Computational notebook: a nanobody against a flavoprotein C-terminal domain

The target was the DNA/pantothenate metabolism flavoprotein C-terminal domain-containing protein from Entotheonella, and the binder was a nanobody, a single antibody domain. The site posed a mixed chemical problem. Acidic residues (Asp73, Asp96, Asp140, Asp141) lay near basic ones (Lys16, His17, Arg57), while the chain's end, Val218 to Leu221, offered greasy side chains and exposed backbone. A binder had to answer charge with opposite charge, yet still fit closely against small residues such as Ala15 and Ala94.

Every structure and verdict here is a prediction model's reading of the interface; nothing was measured in a laboratory. Both chains are numbered sequentially, not by an antibody scheme.

Target sequence: MAAEETRRVGTDFEAKHVVVTAGGTREPIDPVRYIGNRSTGKMGFALADAALDRGARVTVIATVTPPRADRYDAVEMVETVSDMRVAVLKACQAADVLLMTAAVSDFRVAKPAEHKMKKQGENLVLELVQNDDFLLELSDDFVKVGFAAETQDLLDNAHKKLVNKRLAMICANDVSAPDAGFAVDTNRITILHASGGQEALPLMSKYAVAHEILDRVVPLL

Starting binder sequence: QVQLVESGGGLVQAGGSLRLSCAASGFPFSKYRFAWYRQAPGKEREWVAAIASRTGYTRYADSVKGRFTISRDNAKNTVYLQMNSLKPEDTAVYYCNVKIGYGRPGPNSYWGQGTQVTVSA

In silico complex, binder last:
Amino acid sequence: MAAEETRRVGTDFEAKHVVVTAGGTREPIDPVRYIGNRSTGKMGFALADAALDRGARVTVIATVTPPRADRYDAVEMVETVSDMRVAVLKACQAADVLLMTAAVSDFRVAKPAEHKMKKQGENLVLELVQNDDFLLELSDDFVKVGFAAETQDLLDNAHKKLVNKRLAMICANDVSAPDAGFAVDTNRITILHASGGQEALPLMSKYAVAHEILDRVVPLL
Amino acid sequence: QVQLVESGGGLVQAGGSLRLSCAASGFPFSKYRFAWYRQAPGKEREWVAAIASRTGYTRYADSVKGRFTISRDNAKNTVYLQMNSLKPEDTAVYYCNVKIGYGRPGPNSYWGQGTQVTVSA
Repeated sequence: MAAEETRRVGTDFEAKHVVVTAGGTREPIDPVRYIGNRSTGKMGFALADAALDRGARVTVIATVTPPRADRYDAVEMVETVSDMRVAVLKACQAADVLLMTAAVSDFRVAKPAEHKMKKQGENLVLELVQNDDFLLELSDDFVKVGFAAETQDLLDNAHKKLVNKRLAMICANDVSAPDAGFAVDTNRITILHASGGQEALPLMSKYAVAHEILDRVVPLL
Repeated sequence: QVQLVESGGGLVQAGGSLRLSCAASGFPFSKYRFAWYRQAPGKEREWVAAIASRTGYTRYADSVKGRFTISRDNAKNTVYLQMNSLKPEDTAVYYCNVKIGYGRPGPNSYWGQGTQVTVSA
């Protein structure tokens, strides 16, 4: 049983607008079923809560209902990558920070069925097509923070995303561990900075990780 | 009312230098980040540089890194762009930009009228 964590309250995000994406996008196969990434949204909600505790105005764009949705200045519920793109582009017109924690699908089903597909006695084959990277549509005049969950070559893949998506930093964690029940309220990450440095954080709660990330965002605002 | 007034543009030979100024009024200057943008004839407006409000941390487009320096003077409510080693492709109208959305309805992005920079070969 985890101990109750003390809130860290402050004002260093006063007058700042923080946009947080959370949860895994869902790409429809048919009206009933979808392809999606595993994600509970917990890291995104921890960031949103930490930003609020430090005086930010917070917009959450999520595929999973936040447990404390009434806390935030705005909540936009979305499902697909296309829906998330529209919401992010709108919210970020004057944002100071985008925390892109959502697990955004790289692929969608090319021809989603209009009706629920029925078992036909043969294997189902789905054609997948790539989704466009909407982060590249955003201006570079504000802070964008990425998140990477990798199974192989974690730091190399995170570094490629940092550079290719023009992020101020990327927070990378290794999700190759086979235990699905492993400490869901804690996270061990490495932060890669656009300036070239990297730093590994110890295992800590997602709320504590959120504050560590925000500490490194503040100087950039 | 938010006002941004750019100055310091002009005609300069390639390899030369100019310093642009952006005088700001009508809002708490020190609370907000600023950016410079530019627009060449027939081109889209493009981001050039940005400066943070709290620490003065700076960021630059790849095309200007090492040649341009953005700075701010909170006592004078002024943002600067020092442009060195100018090239003909730097020819553009340069705009100062601030985004003010927190606690205000209405437009979130404010621009000056711009100042022309022309770099001759």

In the starting model, the binder's first loop (CDR1) placed Arg33 among the target's acids. Its second (CDR2) ran along the target's chain end, and its third (CDR3) reached toward Ala15, Arg57 and Ala94. This design was the first baseline.

1. Round 1 combined R54N in CDR2 with N108E late in CDR3. The pair was more likely to bind, by the model, and became the baseline. Arg54 had rested against the target's Asp12 and Val218. Asn54 kept the backbone-to-backbone hydrogen bond with Leu221, and its side chain added hydrogen bonds to the backbone of Val218 and Leu221. A short polar side chain probably suited that exposed backbone. Residue 108 made only slight contact with Ala94 before and after, while the binder's Tyr32 now packed against Ala15. The two substitutions were not separated.

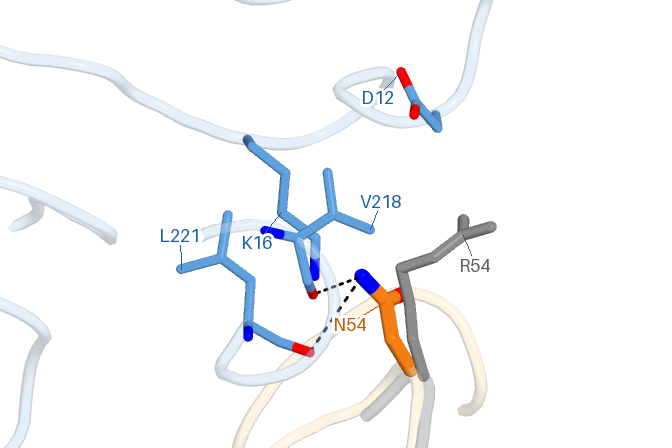
Close-up of R54N with the target's Asp12, Lys16, Val218 and Leu221; the old side chain is gray, the new one orange and the target's residues blue. Only one of the repeated predictions is pictured each time, with dashes for its possible hydrogen bonds; the text follows the consensus of the predictions, so the two can differ.

2. Round 2 tried N97Y and Y102I, both in CDR3. By the model this version was less likely to bind, so the baseline stood. Tyr97 lightly touched the target's Gln93 and Asp141, where Asn97 had met only Asp141. At 102, Tyr had lain on Ala15; Ile shifted to His17, and Tyr32 also lost its contact with Ala15. Weaker packing around Ala15 may explain the drop, though either substitution could have caused it.

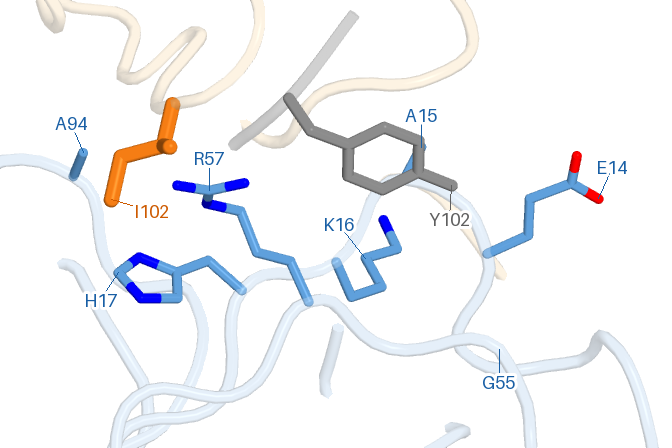
Close-up of Y102I with the target's Glu14, Ala15, Lys16, His17, Gly55, Arg57 and Ala94.

3. Round 3 put asparagine at two CDR2 positions, A52N and Y57N. The model judged the result less likely to bind, and the baseline was kept. Asn52 still packed on the target's Leu220 and Leu221 and even gained side-chain hydrogen bonds to the backbone of Pro219 and Leu221. Tyr57, however, had covered Leu220, and Asn57 only grazed Pro219. Losing an aromatic ring from a greasy patch is a plausible cost, but the pair leaves the blame unassigned.

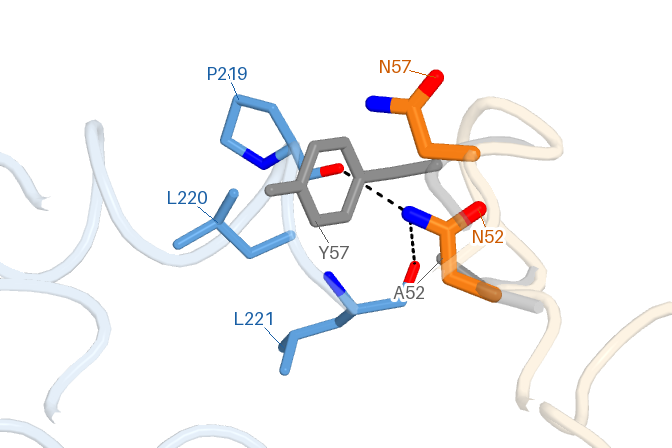
Close-up of A52N and Y57N with the target's Pro219, Leu220 and Leu221.

4. Round 4 joined Y32I in CDR1 to A52V in CDR2. This design was far less likely to bind, by the model, and was not carried forward. In the baseline, Tyr32 packed on the target's Ala15 and Ala52 on Leu220 and Leu221. The model could not place the new version reliably, so its contacts cannot be compared. Both new side chains are greasy and branched, but nothing here shows which one did the harm.

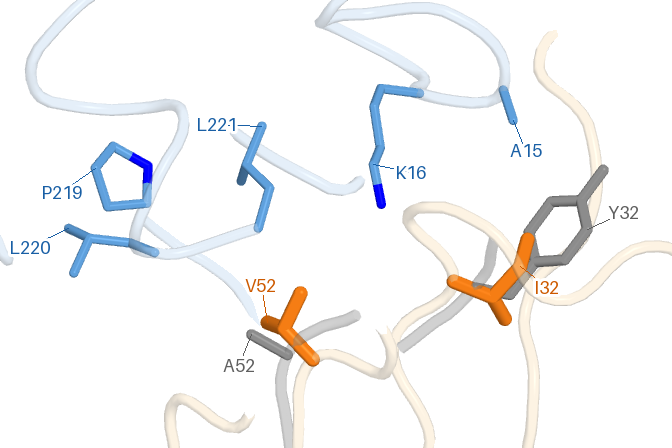
Close-up of Y32I and A52V, with the variant laid onto the earlier design's pose, near the target's Ala15, Lys16, Pro219, Leu220 and Leu221.

5. Round 5 changed the CDR3 tip with G101L and P105S. The model found the new version more likely to bind, and it replaced the baseline. Gly101, with no side chain, had only brushed the target's Ala15, His17 and Arg57. Leu101 packed on Ala15, Lys16 and Arg57, while Tyr102 gave up its own place on Ala15. Ser105 made a faint contact with Arg57, where Pro105 had made none that lasted. The added greasy surface of leucine probably helped, although P105S came with it.

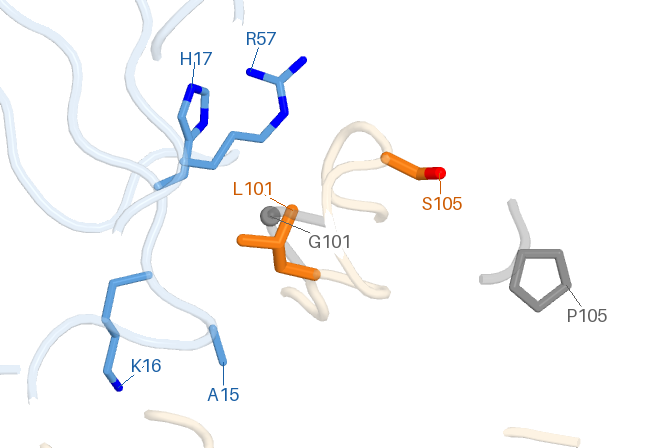
Close-up of G101L and P105S with the target's Ala15, Lys16, His17 and Arg57.

6. Round 6 paired two CDR1 substitutions, Y32N and A35S. By the model, the design was about as likely to bind as before, and the baseline was retained. Asn32 lost the packing that Tyr32 had made on the target's Ala15. Position 35 touched Asp141 lightly with either side chain, and the binder's Ser53 lost its hydrogen bond to Lys16. The contacts alone would have suggested a decline, so they do not explain the even result.

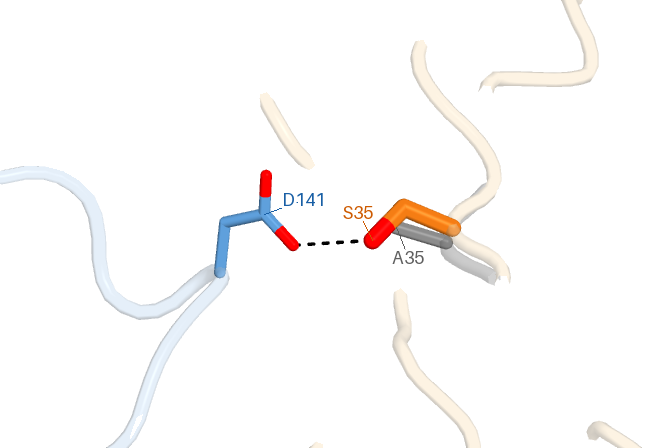
Close-up of A35S with the target's Asp141.

7. Round 7 made one substitution, R59P, at the far side of CDR2. The variant was far less likely to bind, by the model, and the baseline stayed in place. Arg59 had made side-chain hydrogen bonds to the backbone of the target's Asp140 and Asp141 and packed on Phe142. Pro59 barely reached Asp140. Ser53 and Thr55 also lost contacts with Lys16 and Pro219, while Tyr57 turned to Val143 and Ala168 and Asn54 packed on Pro219. Proline's side chain cannot supply arginine's hydrogen bonds, which probably accounts for part of the loss.

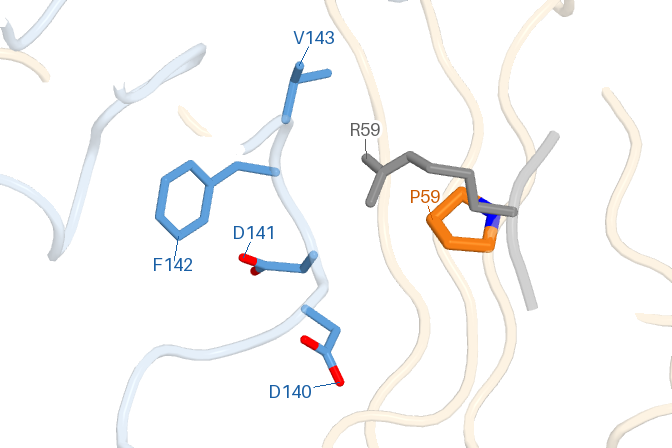
Close-up of R59P with the target's Asp140, Asp141, Phe142 and Val143.

8. Round 8 tested A52P alone in CDR2. The model rated it far less likely to bind, and the baseline did not change. Pro52 still packed on the target's Leu220 and Leu221, just as Ala52 had. The one listed loss was elsewhere, where the binder's Arg33 no longer packed on Asp96. Contacts explain little of so large a fall; proline's restricted backbone may have disturbed the loop.

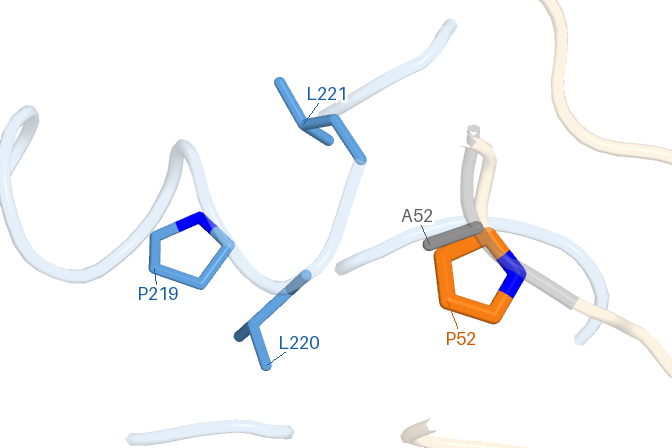
Close-up of A52P with the target's Pro219, Leu220 and Leu221.

9. Round 9 brought together Y32Q in CDR1 and N54V in CDR2. Together they made a design far less likely to bind, by the model, and the baseline was left as it was. Gln32 lost the packing on the target's Ala15. Val54 packed on Val218, Pro219 and Leu221 and kept its backbone bond with Leu221, but it could not replace the hydrogen bonds of Asn54's side chain. Arg33's packing on Asp96 and Ser53's bond to Lys16 also went. Loss of polar matching at the chain end is a likely contributor, not an isolated cause.

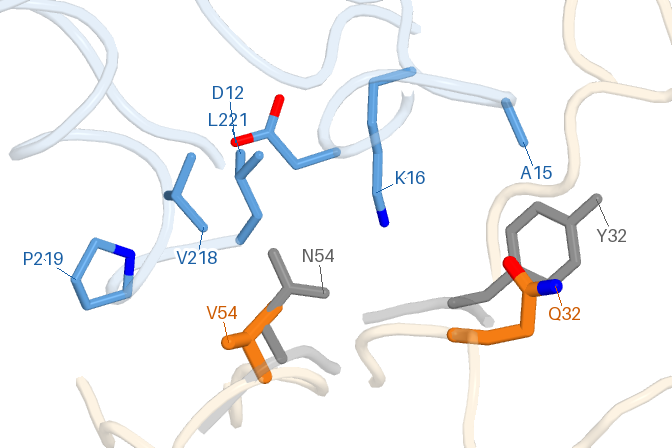
Close-up of Y32Q and N54V with the target's Asp12, Ala15, Lys16, Val218, Pro219 and Leu221.

10. Round 10 returned two positions to their starting residues, with N54R in CDR2 and L101G in CDR3. The outcome was a design far less likely to bind, by the model, so the baseline held. Arg54 packed on the target's Val218 and kept the backbone bond with Leu221, but lost the side-chain hydrogen bonds of Asn54. Gly101 gave up leucine's packing on Ala15, Lys16 and Arg57; Tyr102 moved onto His17 and Arg57 without making up the difference. Both losses fit the result, and their shares are unknown.

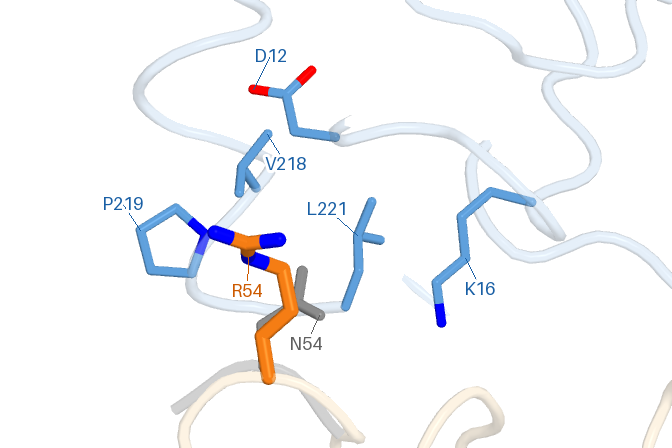
Close-up of N54R with the target's Asp12, Lys16, Val218, Pro219 and Leu221.

11. Round 11 changed only CDR1, with R33Q. It was far less likely to bind, by the model, and the baseline remained. Arg33 had formed salt bridges with the target's Asp96 and Asp141, hydrogen-bonded through its side chain to the backbone of Ala95 and Asp141, and packed on Asp96 and Phe142. Gln33 kept only a hydrogen bond to the backbone of Asp141. Glutamine is polar but uncharged, so the loss of positive charge between two acids probably mattered most.

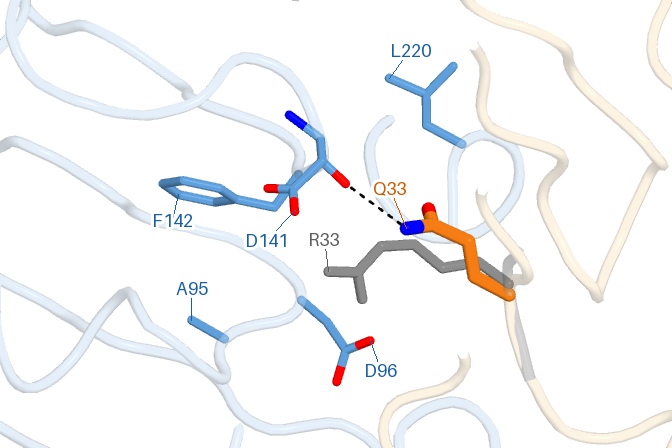
Close-up of R33Q with the target's Ala95, Asp96, Asp141, Phe142 and Leu220.

12. Round 12 replaced the CDR3 leucine in a single substitution, L101Y. The model considered it less likely to bind, and the baseline was kept. Leu101 had packed on the target's Ala15, Lys16 and Arg57. Tyr101 packed on Ala15 and His17 and gained a side-chain hydrogen bond to the backbone of Ala94, but lost Lys16 and Arg57. The larger, more polar side chain seems to have fitted this spot less well, despite its new bond.

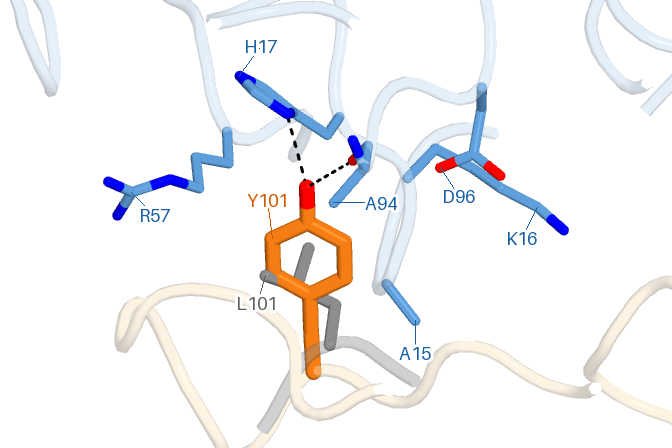
Close-up of L101Y with the target's Ala15, Lys16, His17, Arg57, Ala94 and Asp96.

13. Round 13 made the single CDR3 substitution R104F. Its chance of binding was about the same, by the model, and the baseline was not replaced. Arg104 had formed a salt bridge with the target's Asp73, a side-chain hydrogen bond to the backbone of Ala56, and a backbone hydrogen bond to Arg57. Phe104 held no lasting contact. Pro107 newly packed on Arg57, which might have offset some of the loss, but the contacts do not fully explain why so little changed.

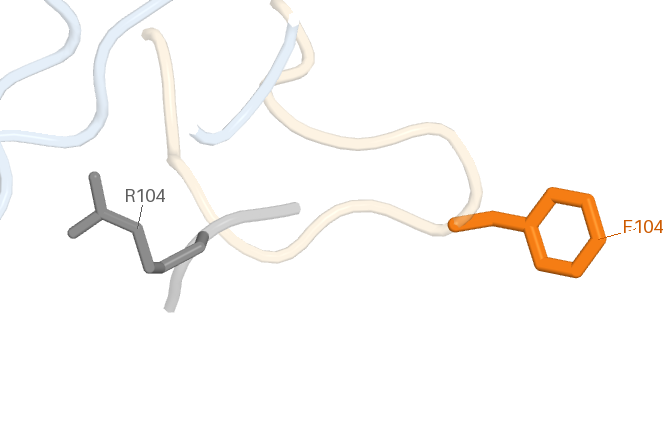
Close-up of R104F, with the old binder laid onto the new pose; no target residue is close enough to be drawn.

14. Round 14 combined Y32N in CDR1 with R104K in CDR3. This pair was less likely to bind, by the model, and the baseline continued. Asn32 again lost contact with the target's Ala15. Lys104, though still positively charged, only skimmed Arg57 and made neither the salt bridge with Asp73 nor the bonds to Ala56 and Arg57. Arg33 also stopped packing on Asp96. A positive charge at 104 was evidently not enough to restore arginine's contacts, but the drop cannot be pinned on either substitution.

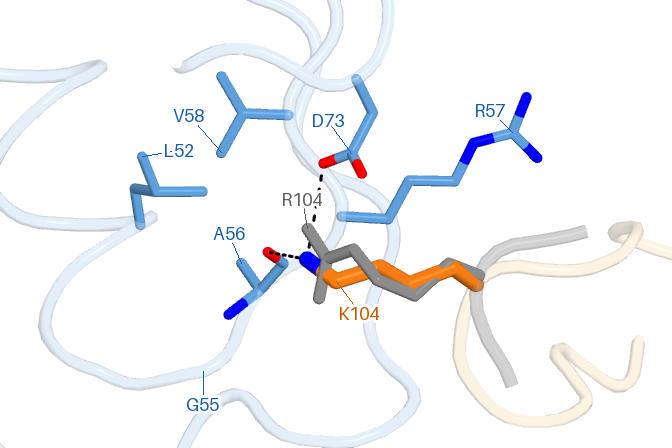
Close-up of R104K with the target's Leu52, Gly55, Ala56, Arg57, Val58 and Asp73.

15. Round 15 set A52V in CDR2 beside R104F in CDR3. The combination was far less likely to bind, by the model, and the baseline was unchanged. Val52 left the target's Leu220 and Leu221 and only lightly touched Gln93 and Asp141. Ser53 and Arg59 each lost a hydrogen bond to the target's backbone, and Phe104 again had no steady partner. Since R104F alone had made little difference, A52V probably carried most of the harm, perhaps because valine was too bulky there.

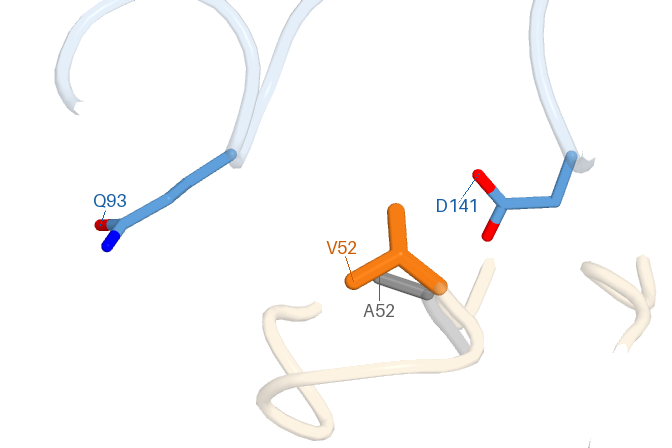
Close-up of A52V, with the old binder laid onto the new pose, near the target's Gln93 and Asp141.

16. Round 16 made one substitution in CDR3, G106E. The model held it more likely to bind, and it became the baseline. Gly106 had barely met the target's Arg57; Glu106 formed a salt bridge with it. Ser105 gained a backbone hydrogen bond to Arg57, and Pro107 packed on the same residue. A negative charge facing a positive one is the simplest explanation for the gain.

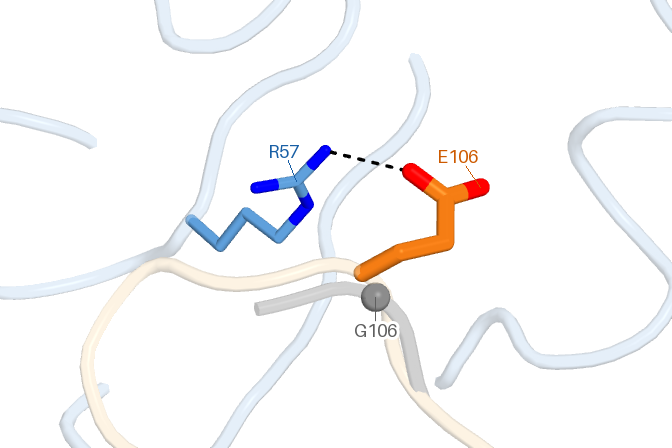
Close-up of G106E with the target's Arg57.

The best design overall was therefore the one from round 16, carrying R54N, G101L, P105S, G106E and N108E. By the model, it was far more likely to bind than the starting design.

Final binder sequence: QVQLVESGGGLVQAGGSLRLSCAASGFPFSKYRFAWYRQAPGKEREWVAAIASNTGYTRYADSVKGRFTISRDNAKNTVYLQMNSLKPEDTAVYYCNVKILYGRSEPESYWGQGTQVTVSA

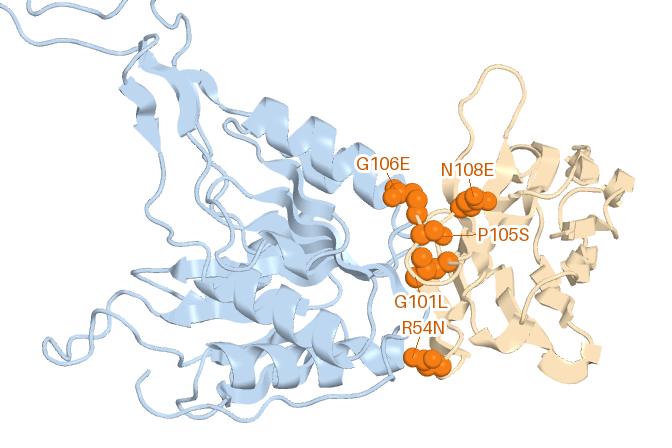
The whole final complex, with the target pale blue, the binder pale orange and the side chains that differ from the start shown as orange spheres.

What this target wants from a binder, as far as the predictions favor anything, was clearest at its acidic patch. They favored arginine at 33, set between Asp96 and Asp141, and arginine at 59, bonded to the backbone of Asp140 and Asp141; uncharged glutamine at 33 and proline at 59 each fared far worse alone.

At the target's chain end, they favored a small residue at 52. Proline there was harmful by itself, valine failed in both pairings, and asparagine did worse alongside Y57N. Asparagine looked best at 54, where arginine and valine did poorly, but always with a second substitution.

Near Arg57, the predictions favored glutamate at 106 for its opposite charge, and leucine at 101 over tyrosine. Leucine's advantage over glycine was seen only in paired changes.

Other positions were less settled. Arginine at 104 made many contacts, yet phenylalanine did about as well. Tyr32 could become asparagine alongside A35S without a clear cost, though other pairings there did worse. The effects of positions 57, 97, 102, 105 and 108 were never isolated. The predictions advise against bulk or proline at 52, against losing the charge at 33, and against judging a substitution by its number of contacts alone.